The target is the mRNA interferase YafO from Pseudomonadaceae.

Target sequence: MEDFRRYQASMREDLPDYFGYDAEYGSPREIAGCLEHIHLCIPPRKFPKYKKQFDRKCRKGDPENDVALVYTRGLLEPNRFCILGILVPDAHKQSNNNQLMLYLGRLARQFKYDN

Starting nanobody, numbered sequentially along the chain: EVQLVESGGGLVQAGDSLRLSCTASGRTLSRATVAWFRQAPGKEREFVSVIWWSSGNTDYADSVRGRFSISADSAKNTVYLQMNSLKPEDTAVYYCAVLLSTPVRGTPSGYYTSHWGQGTQVTVSS

The two are predicted to dock like this:
């Protein structure tokens, strides 16, 4: 939690070594724009320091190390964030589950519209 | 920086329609998230509608779903809120809010800043 706050407050300059690629989920279409995620290494594991954040990606073929921190932000106050959960193991497979993603999207919408 | 101007408000009767406009200058909105909020006197501001410009995905508050429609015109750098079947409960100052991303290395979504217009009054008499 604290690392996430510092990461966002620093405009993502303060990048923990277990934080990776940070992007929006694009599917299903109903949740486009609602969910963001960060690829994670499970501590004490880290992404190699020589990799730029964009290249710090979890691999689909390694389910136990395929982890995503799912979050959203306010529409009114886009620097207010809500962590919705951690997808582990096999985060890529879980993010293809439309029922799960629609559920997370409903939670995100509730936070975004009130914040 | 970006300047937002809302227009199209006015005094109408219940059942009437209005179309609000939110026009941006200084920056294009083609990658923006644009939302409408409203605030009635003595009440907290309330979400009305949102469009994610890049995907075209839209959403609405339950209180306006089926009556209001949000759309965008990239040629005019403008977002519209079509308000049909207006009710006295829709009386409020309507605000356009725009979330713009600032690119940050390693993160496609970047860092967001919010921008607001001055608001336009909508009054619906019974």
């Amino acid at each position: 939690m604290e690392d996430f706050r510092r990461y966002q407050a620093s405009m993502r300059e303060d990048l923990p070594d277990y934080f990776g690629y940070d992007a929006e989920y694009g599917s299903p279409r109903e949740i486009a724009g609602c969910l963001e995620h960060i690829h994670l290494c499970i501590p004490p594991r880290k992404f190699p320091k020589y990799k730029k954040q964009f290249d710090r990606k979890c691999r689909k073929g390694d389910p136990e190390n395929d982890v995503a921190l799912v979050y959203t932000r306010g529409l009114l106050e886009p620097n207010r964030f809500c962590i919705l959960g951690i997808l582990v193991p096999d985060a890529h497979k879980q993010s293809n589950n439309n029922q799960l993603m629609l559920y997370l999207g409903r939670l995100a919408r509730q936070f975004k519209y009130d914040n | 920086e970006v300047q937002l101007v809302e227009s199209g408000g006015g005094l109408v009767q219940a059942g009437d329609s209005l179309r609000l406009s939110c026009t941006a200058s200084g920056r294009t909105l083609s990658r923006a998230t644009v939302a409408w909020f409203r605030q009635a006197p003595g009440k907290e501001r309330e979400f009305v509608s949102v469009i994610w410009w890049s995907s075209g995905n839209t959403d609405y508050a339950d209180s306006v779903r089926g009556r209001f429609s949000i759309s965008a015109d990239s040629a005019k750098n403008t977002v519209y809120l079509q308000m049909n079947s207006l009710k006295p409960e829709d009386t409020a100052v309507y605000y356009c809010a725009v979330l713009l991303s600032t690119p940050v290395r390693g993160t496609p979504s970047g860092y967001y800043t919010s921008h607001w217009g001055q608001g336009t009054q909508v009054t619906v008499s019974s």

All structures and mutational effects described here come from computation, and none has been measured experimentally.

## Mutant 1: P108G/S114R

In the binder's CDR3, Pro108 rests against target Tyr21 and Ser114 against target Pro78. Mutating both is predicted to be beneficial, and this mutant replaces the starting design as the baseline. Gly108 forms a backbone-to-backbone hydrogen bond with target Asp22, as does binder Gly106 with target Phe54. Arg114 lies along target Leu76 and Pro78, hydrogen-bonds to the Leu76 backbone and forms a salt bridge with Glu77. Glycine's flexibility and arginine's reach may both contribute.

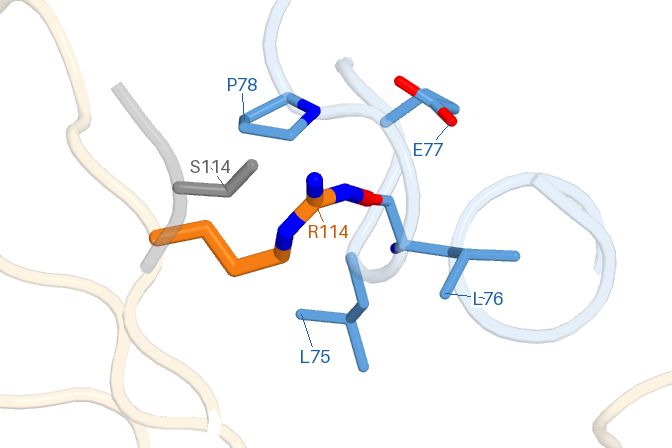
S114R beside target Leu75, Leu76, Glu77 and Pro78, with the old side chain gray, the new one orange and the target's residues blue. The close-ups each come from a single predicted structure, whose polar contacts are dashed; the text follows the consensus of the predictions, so the two can differ.

## Mutant 2: D59N/G108K

Asp59 in CDR2 forms a salt bridge with target Arg109 and a hydrogen bond with Tyr113, while Gly108 pairs with the backbone of target Asp22. The mutant is predicted to be strongly deleterious. No reliable binding geometry emerges, so any explanation is tentative: asparagine lacks the charge for the salt bridge, and lysine may crowd the closely fitted CDR3 backbone.

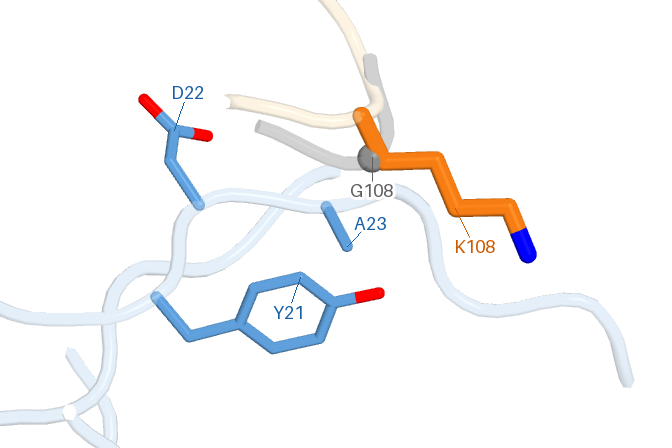
G108K with target Tyr21, Asp22 and Ala23.

## Mutant 3: S55E/Y112E

Ser55 in CDR2 only grazes target Arg29 and Ala32, whereas Tyr112 in CDR3 hydrogen-bonds to target Glu24 and lies against Arg73 and Pro78. The two glutamates are predicted to be highly deleterious, and the complex cannot be modelled with confidence. One plausible cause is that Glu112 gives up aromatic packing and brings a negative charge close to target Glu24.

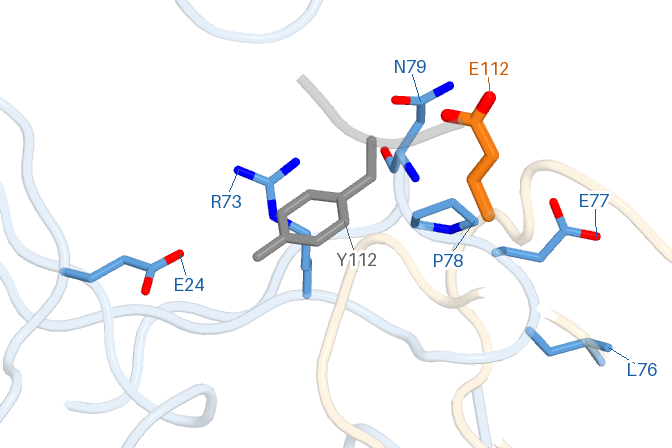
Y112E overlaid on the baseline pose, with target Glu24, Arg73, Leu76, Glu77, Pro78 and Asn79.

## Mutant 4: R31T/R114L

Arg31 in CDR1 has no persistent target contact, while Arg114 engages target Leu76, Glu77 and Pro78. The predicted effect is strongly deleterious. Leu114 retains only the packing against target Leu76, and the hydrogen bonds from binder Gly106 and Thr107 to target Phe54 and Arg12 disappear. Losing the polar interactions of Arg114 is the likelier cause, although neither mutation is tested alone.

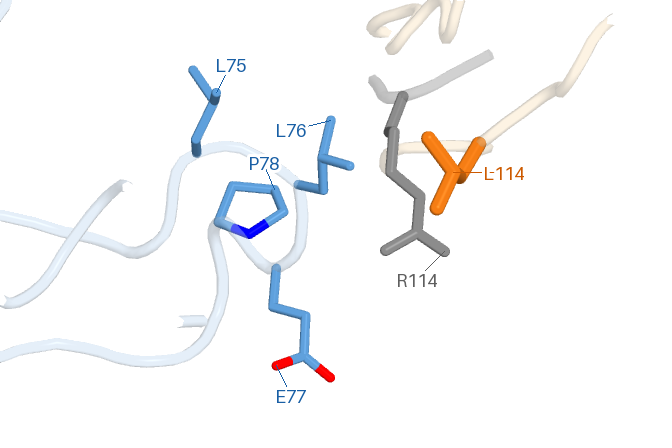
R114L with target Leu75, Leu76, Glu77 and Pro78.

## Mutant 5: T33P/V50G

Thr33 in CDR1 makes marginal contact with target Leu75, and Val50 in CDR2 sits against target Leu75 and Tyr113. This pair is predicted to be severely deleterious, with no dependable placement of the binder. Proline removes a backbone hydrogen-bond donor and glycine removes a side chain, so either could unsettle the surface facing target Leu75.

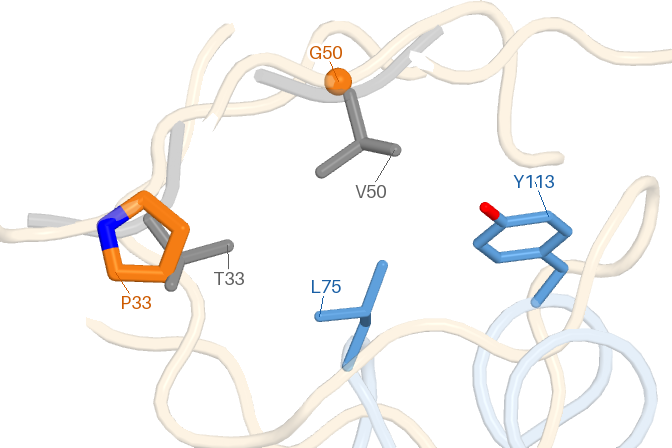
T33P/V50G overlaid on the baseline pose, with target Leu75 and Tyr113.

## Mutant 6: L99R/G110Q

Within CDR3, Leu99 contacts target Leu75, and the Gly110 backbone hydrogen-bonds to target Arg73. The mutations are predicted to be strongly deleterious and leave the binding mode uncertain. Arginine may bury a charge against a hydrophobic surface, and glutamine may not fit where glycine does.

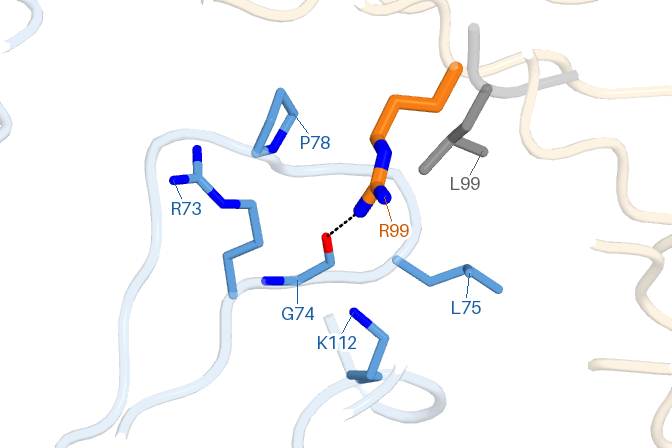
L99R with target Arg73, Gly74, Leu75, Pro78 and Lys112.

## Mutant 7: G108V/R114K

Binder Gly108 bonds to the backbone of target Asp22, and Arg114 spans target Leu76 to Pro78. Replacing them is predicted to be deleterious. The binder shifts, Val108 makes no lasting contact, and Gly106 loses its bond to target Phe54. Lys114 preserves the salt bridge and hydrogen bond but not the packing on target Pro78. A poorer loop fit may be responsible, along with repulsion as binder Arg65 approaches target Arg109.

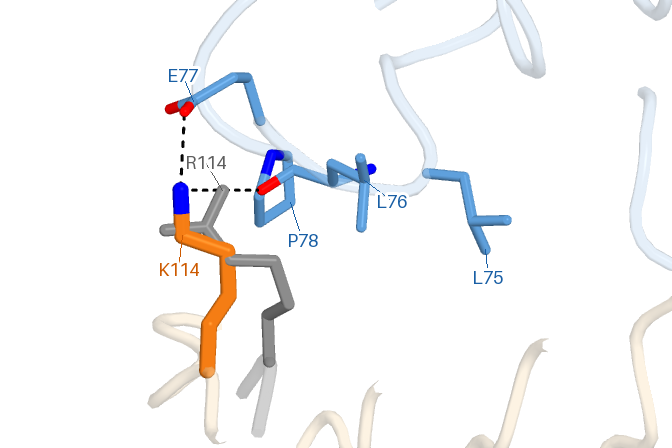
R114K with target Leu75, Leu76, Glu77 and Pro78.

## Mutant 8: W52E/L99H

Trp52 in CDR2 covers target Gly33, Cys34, Arg109 and Tyr113, and binder Leu99 meets target Leu75. The combination is predicted to be highly deleterious. His99 still contacts target Leu75 and adds a hydrogen bond to its backbone, but Glu52 hardly reaches target Ala32 and Gly33. CDR3 also loses bonds to target Arg12 and Asp22. Removal of the broad indole surface probably accounts for much of the penalty.

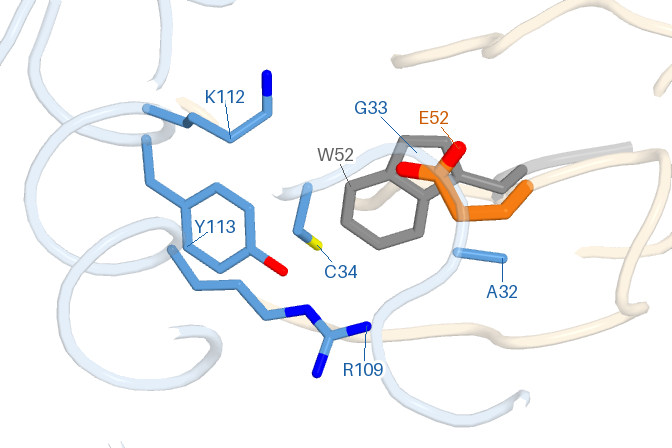
W52E with target Ala32, Gly33, Cys34, Arg109, Lys112 and Tyr113.

## Mutant 9: T33I/Y111N

Binder Thr33 lightly brushes target Leu75, and Tyr111 in CDR3 leans on target Met11. The mutant is predicted to be beneficial and becomes the baseline. Both new residues make much the same contacts as the old ones, while a few interactions elsewhere are lost, including that of binder Phe47 with target Leu75. The contacts do not explain the gain.

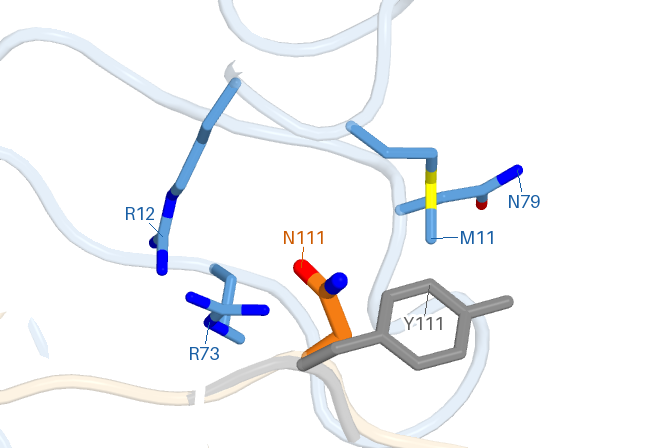
Y111N with target Met11, Arg12, Arg73 and Asn79.

## Mutant 10: V50A/G106Q

Binder Val50 contacts target Leu75 and Tyr113, and Gly106 in CDR3 pairs with the backbone of target Phe54. The predicted effect is beneficial, and both mutations are carried forward. Gln106 keeps that pairing, adds a hydrogen bond to the same backbone and rests against target Lys52. Ala50 only skims target Tyr113, but binder Ile33, Ala35 and Arg45 now reach target Lys112, Leu75 and Leu76, respectively. The glutamine contacts and a closer fit around the smaller alanine may together outweigh some CDR3 contacts lost at target Arg12 and Arg73.

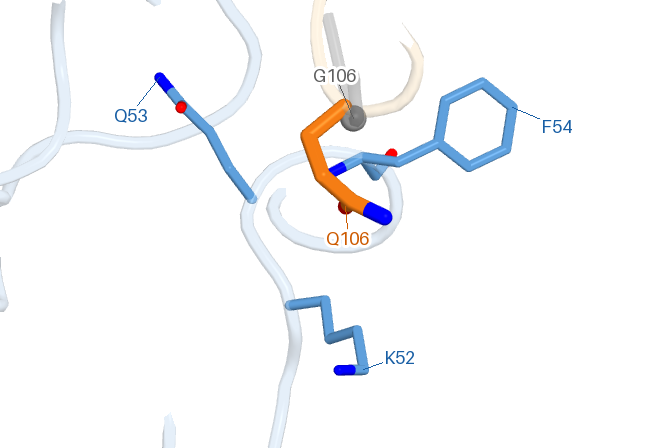
G106Q with target Lys52, Gln53 and Phe54.

## Mutant 11: D59E/V104I

Binder Asp59 interacts with target Arg109 and Tyr113, while Val104 in CDR3 scarcely meets target Arg12. These conservative mutations are predicted to be strongly deleterious. Ile104 packs against target Arg12, and Glu59 keeps the salt bridge but loses the hydrogen bond to target Tyr113. The contacts just gained by binder Ile33, Ala35 and Arg45 also vanish, suggesting that the longer acid holds this face slightly away.

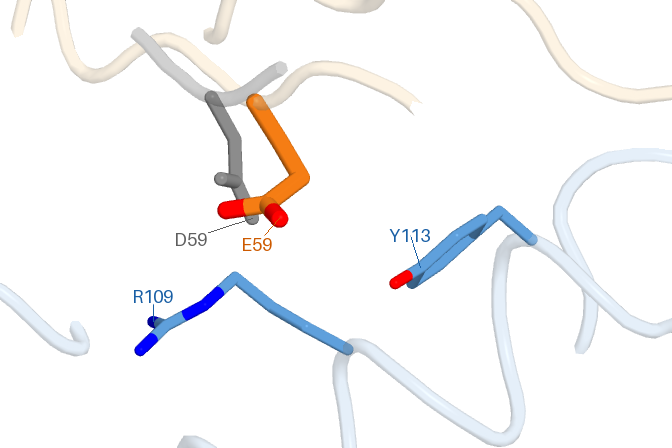
D59E with target Arg109 and Tyr113.

## Mutant 12: I33V/S55A

Binder Ile33 touches target Lys112, and the Ser55 backbone hydrogen-bonds to target Arg29. Trimming both side chains is predicted to be deleterious. Ala55 retains the backbone bond, whereas Val33 contacts target Leu75 instead of Lys112. Binder Gln106 and Asn111 also lose interactions, so the cost may arise from small adjustments across the interface.

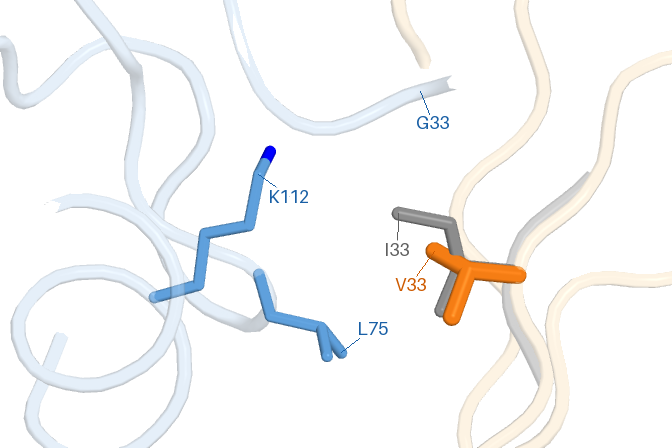
I33V with target Gly33, Leu75 and Lys112.

## Mutant 13: S109G/G110R

Ser109 in CDR3 hydrogen-bonds to target Arg12, Asp22, Ala23 and Glu36, and the binder's Gly110 backbone also bonds to target Arg12. A deleterious effect is predicted. Arg110 keeps its backbone bond and lies against target Glu24, but Gly109 makes only faint contact, and binder Gln106 loses its bonds to target Phe54. The added packing apparently cannot replace the polar network around serine.

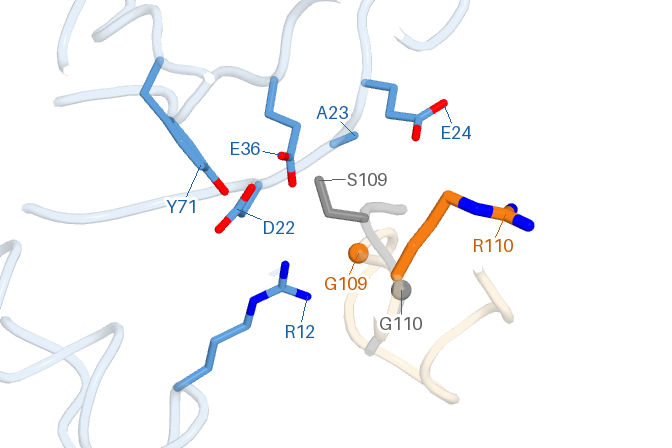
S109G/G110R with target Arg12, Asp22, Ala23, Glu24, Glu36 and Tyr71.

## Mutant 14: I33W/V104D

Binder Ile33 rests on target Lys112, and Val104 is at the edge of contact with target Arg12. The mutant is predicted to be deleterious. Trp33 hydrogen-bonds to the backbone of target Gly33 and spreads over Gly33, Cys34, Leu75 and Lys112, while binder Asp104 finds no stable partner. Binder Trp52 loses its packing on target Cys34 and Arg109, which suggests that the two tryptophans compete for one surface.

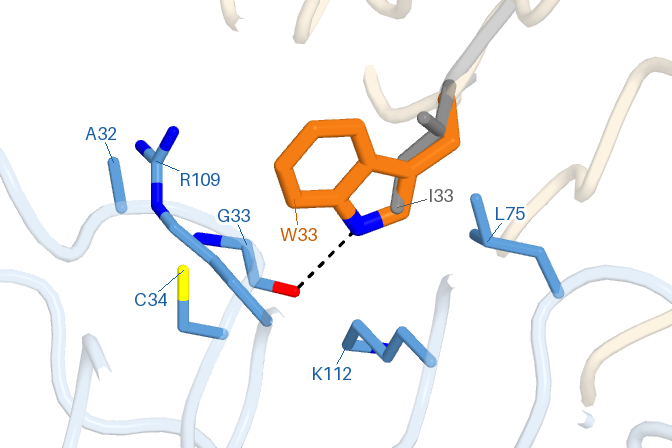
I33W with target Ala32, Gly33, Cys34, Leu75, Arg109 and Lys112.

## Mutant 15: I33L/L99Y

In the baseline, Ile33 contacts target Lys112, and Leu99 contacts target Leu75 and Pro78. The pair of mutations is predicted to be strongly deleterious. Both new side chains settle on target Leu75, with Tyr99 hydrogen-bonding to its backbone, and they relinquish target Lys112 and Pro78. Binder Ala35 loses its own contact with that leucine, possibly through crowding.

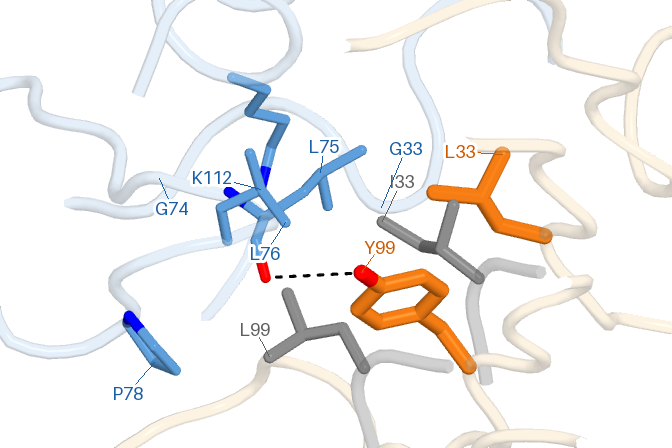
I33L/L99Y with target Gly33, Gly74, Leu75, Leu76, Pro78 and Lys112.

## Mutant 16: A50F/R114M

Binder Ala50 just reaches target Tyr113, while Arg114 bonds to the backbone of target Leu76 and lies over Leu76 and Pro78. The predicted effect is severely deleterious, and no trustworthy model of the complex results. Phenylalanine may be too bulky for position 50, and methionine cannot donate arginine's side-chain hydrogen bond.

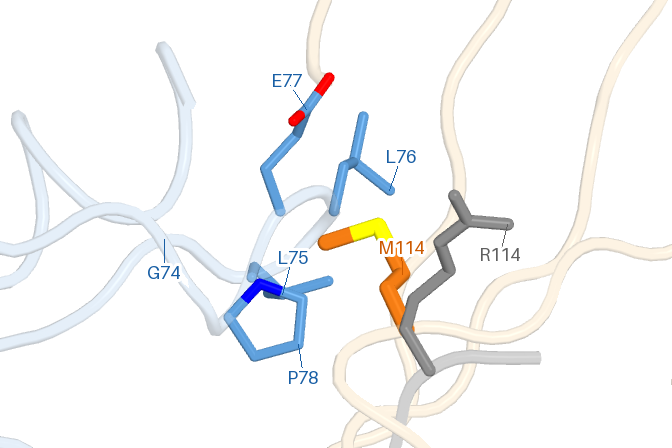
R114M overlaid on the baseline pose, with target Gly74, Leu75, Leu76, Glu77 and Pro78.

## Mutant 17: N57G/R114Y

Asn57 in CDR2 hydrogen-bonds to the backbone of target Arg29, and Arg114 engages target Leu76 and Pro78. This mutant is predicted to be highly deleterious, with the binder's position left unresolved. Glycine removes the amide side chain, and a rigid tyrosine may be unable to follow the target loop as arginine does.

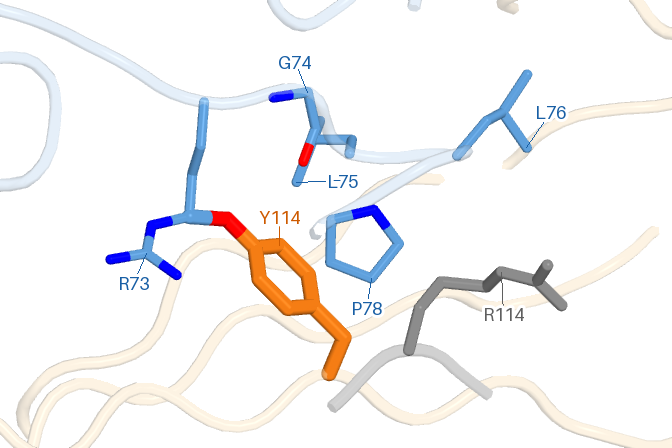
R114Y with target Arg73, Gly74, Leu75, Leu76 and Pro78.

## Final design and interface preferences

Mutant 10 is the best design, carrying T33I/V50A/G106Q/P108G/Y111N/S114R. It is predicted to be a large improvement over the starting nanobody, and its interface is modelled with confidence.

Final sequence: EVQLVESGGGLVQAGDSLRLSCTASGRTLSRAIVAWFRQAPGKEREFVSAIWWSSGNTDYADSVRGRFSISADSAKNTVYLQMNSLKPEDTAVYYCAVLLSTPVRQTGSGNYTRHWGQGTQVTVSS

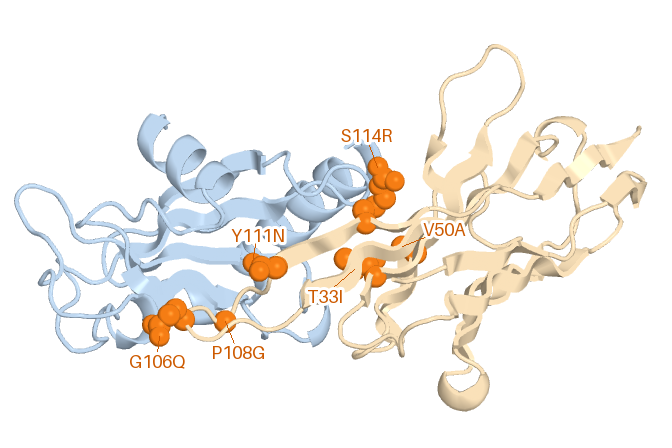
The final complex, with the target pale blue, the binder pale orange and the side chains that differ from the start as orange spheres.

Because the mutations come in pairs, preferences at individual positions are inferences. In CDR3, the predictions favor a compact, polar stretch fitted against target Arg12 and the strand from Tyr21 to Glu24. Here the binder uses glycines at 108 and 110 for backbone hydrogen bonds, a small hydroxyl side chain at 109 and tyrosine at 112. Binder Gln106 extends the contact to target Lys52 and Phe54.

Around target Leu75, Leu76 and Pro78, the predictions favor hydrophobic cover from binder Ala35, Phe37, Leu99 and Trp116, with Arg114 supplying both packing and a hydrogen bond. Along the target helix bearing Arg109, Lys112 and Tyr113, they favor a binder with isoleucine at 33, aromatic residues at 47 and 52, alanine at 50 and the short acid aspartate at 59. Nearby, binder Ser55 and Asn57 hydrogen-bond to target Arg29.

The predictions disfavor mutants that put charge at binder positions 52, 99 or 112, add bulk at 50, 99, 108 or 110, strip position 50 to glycine, or replace Asp59 or Arg114. Extra contacts at one residue appear to offer little when they displace those of its neighbors.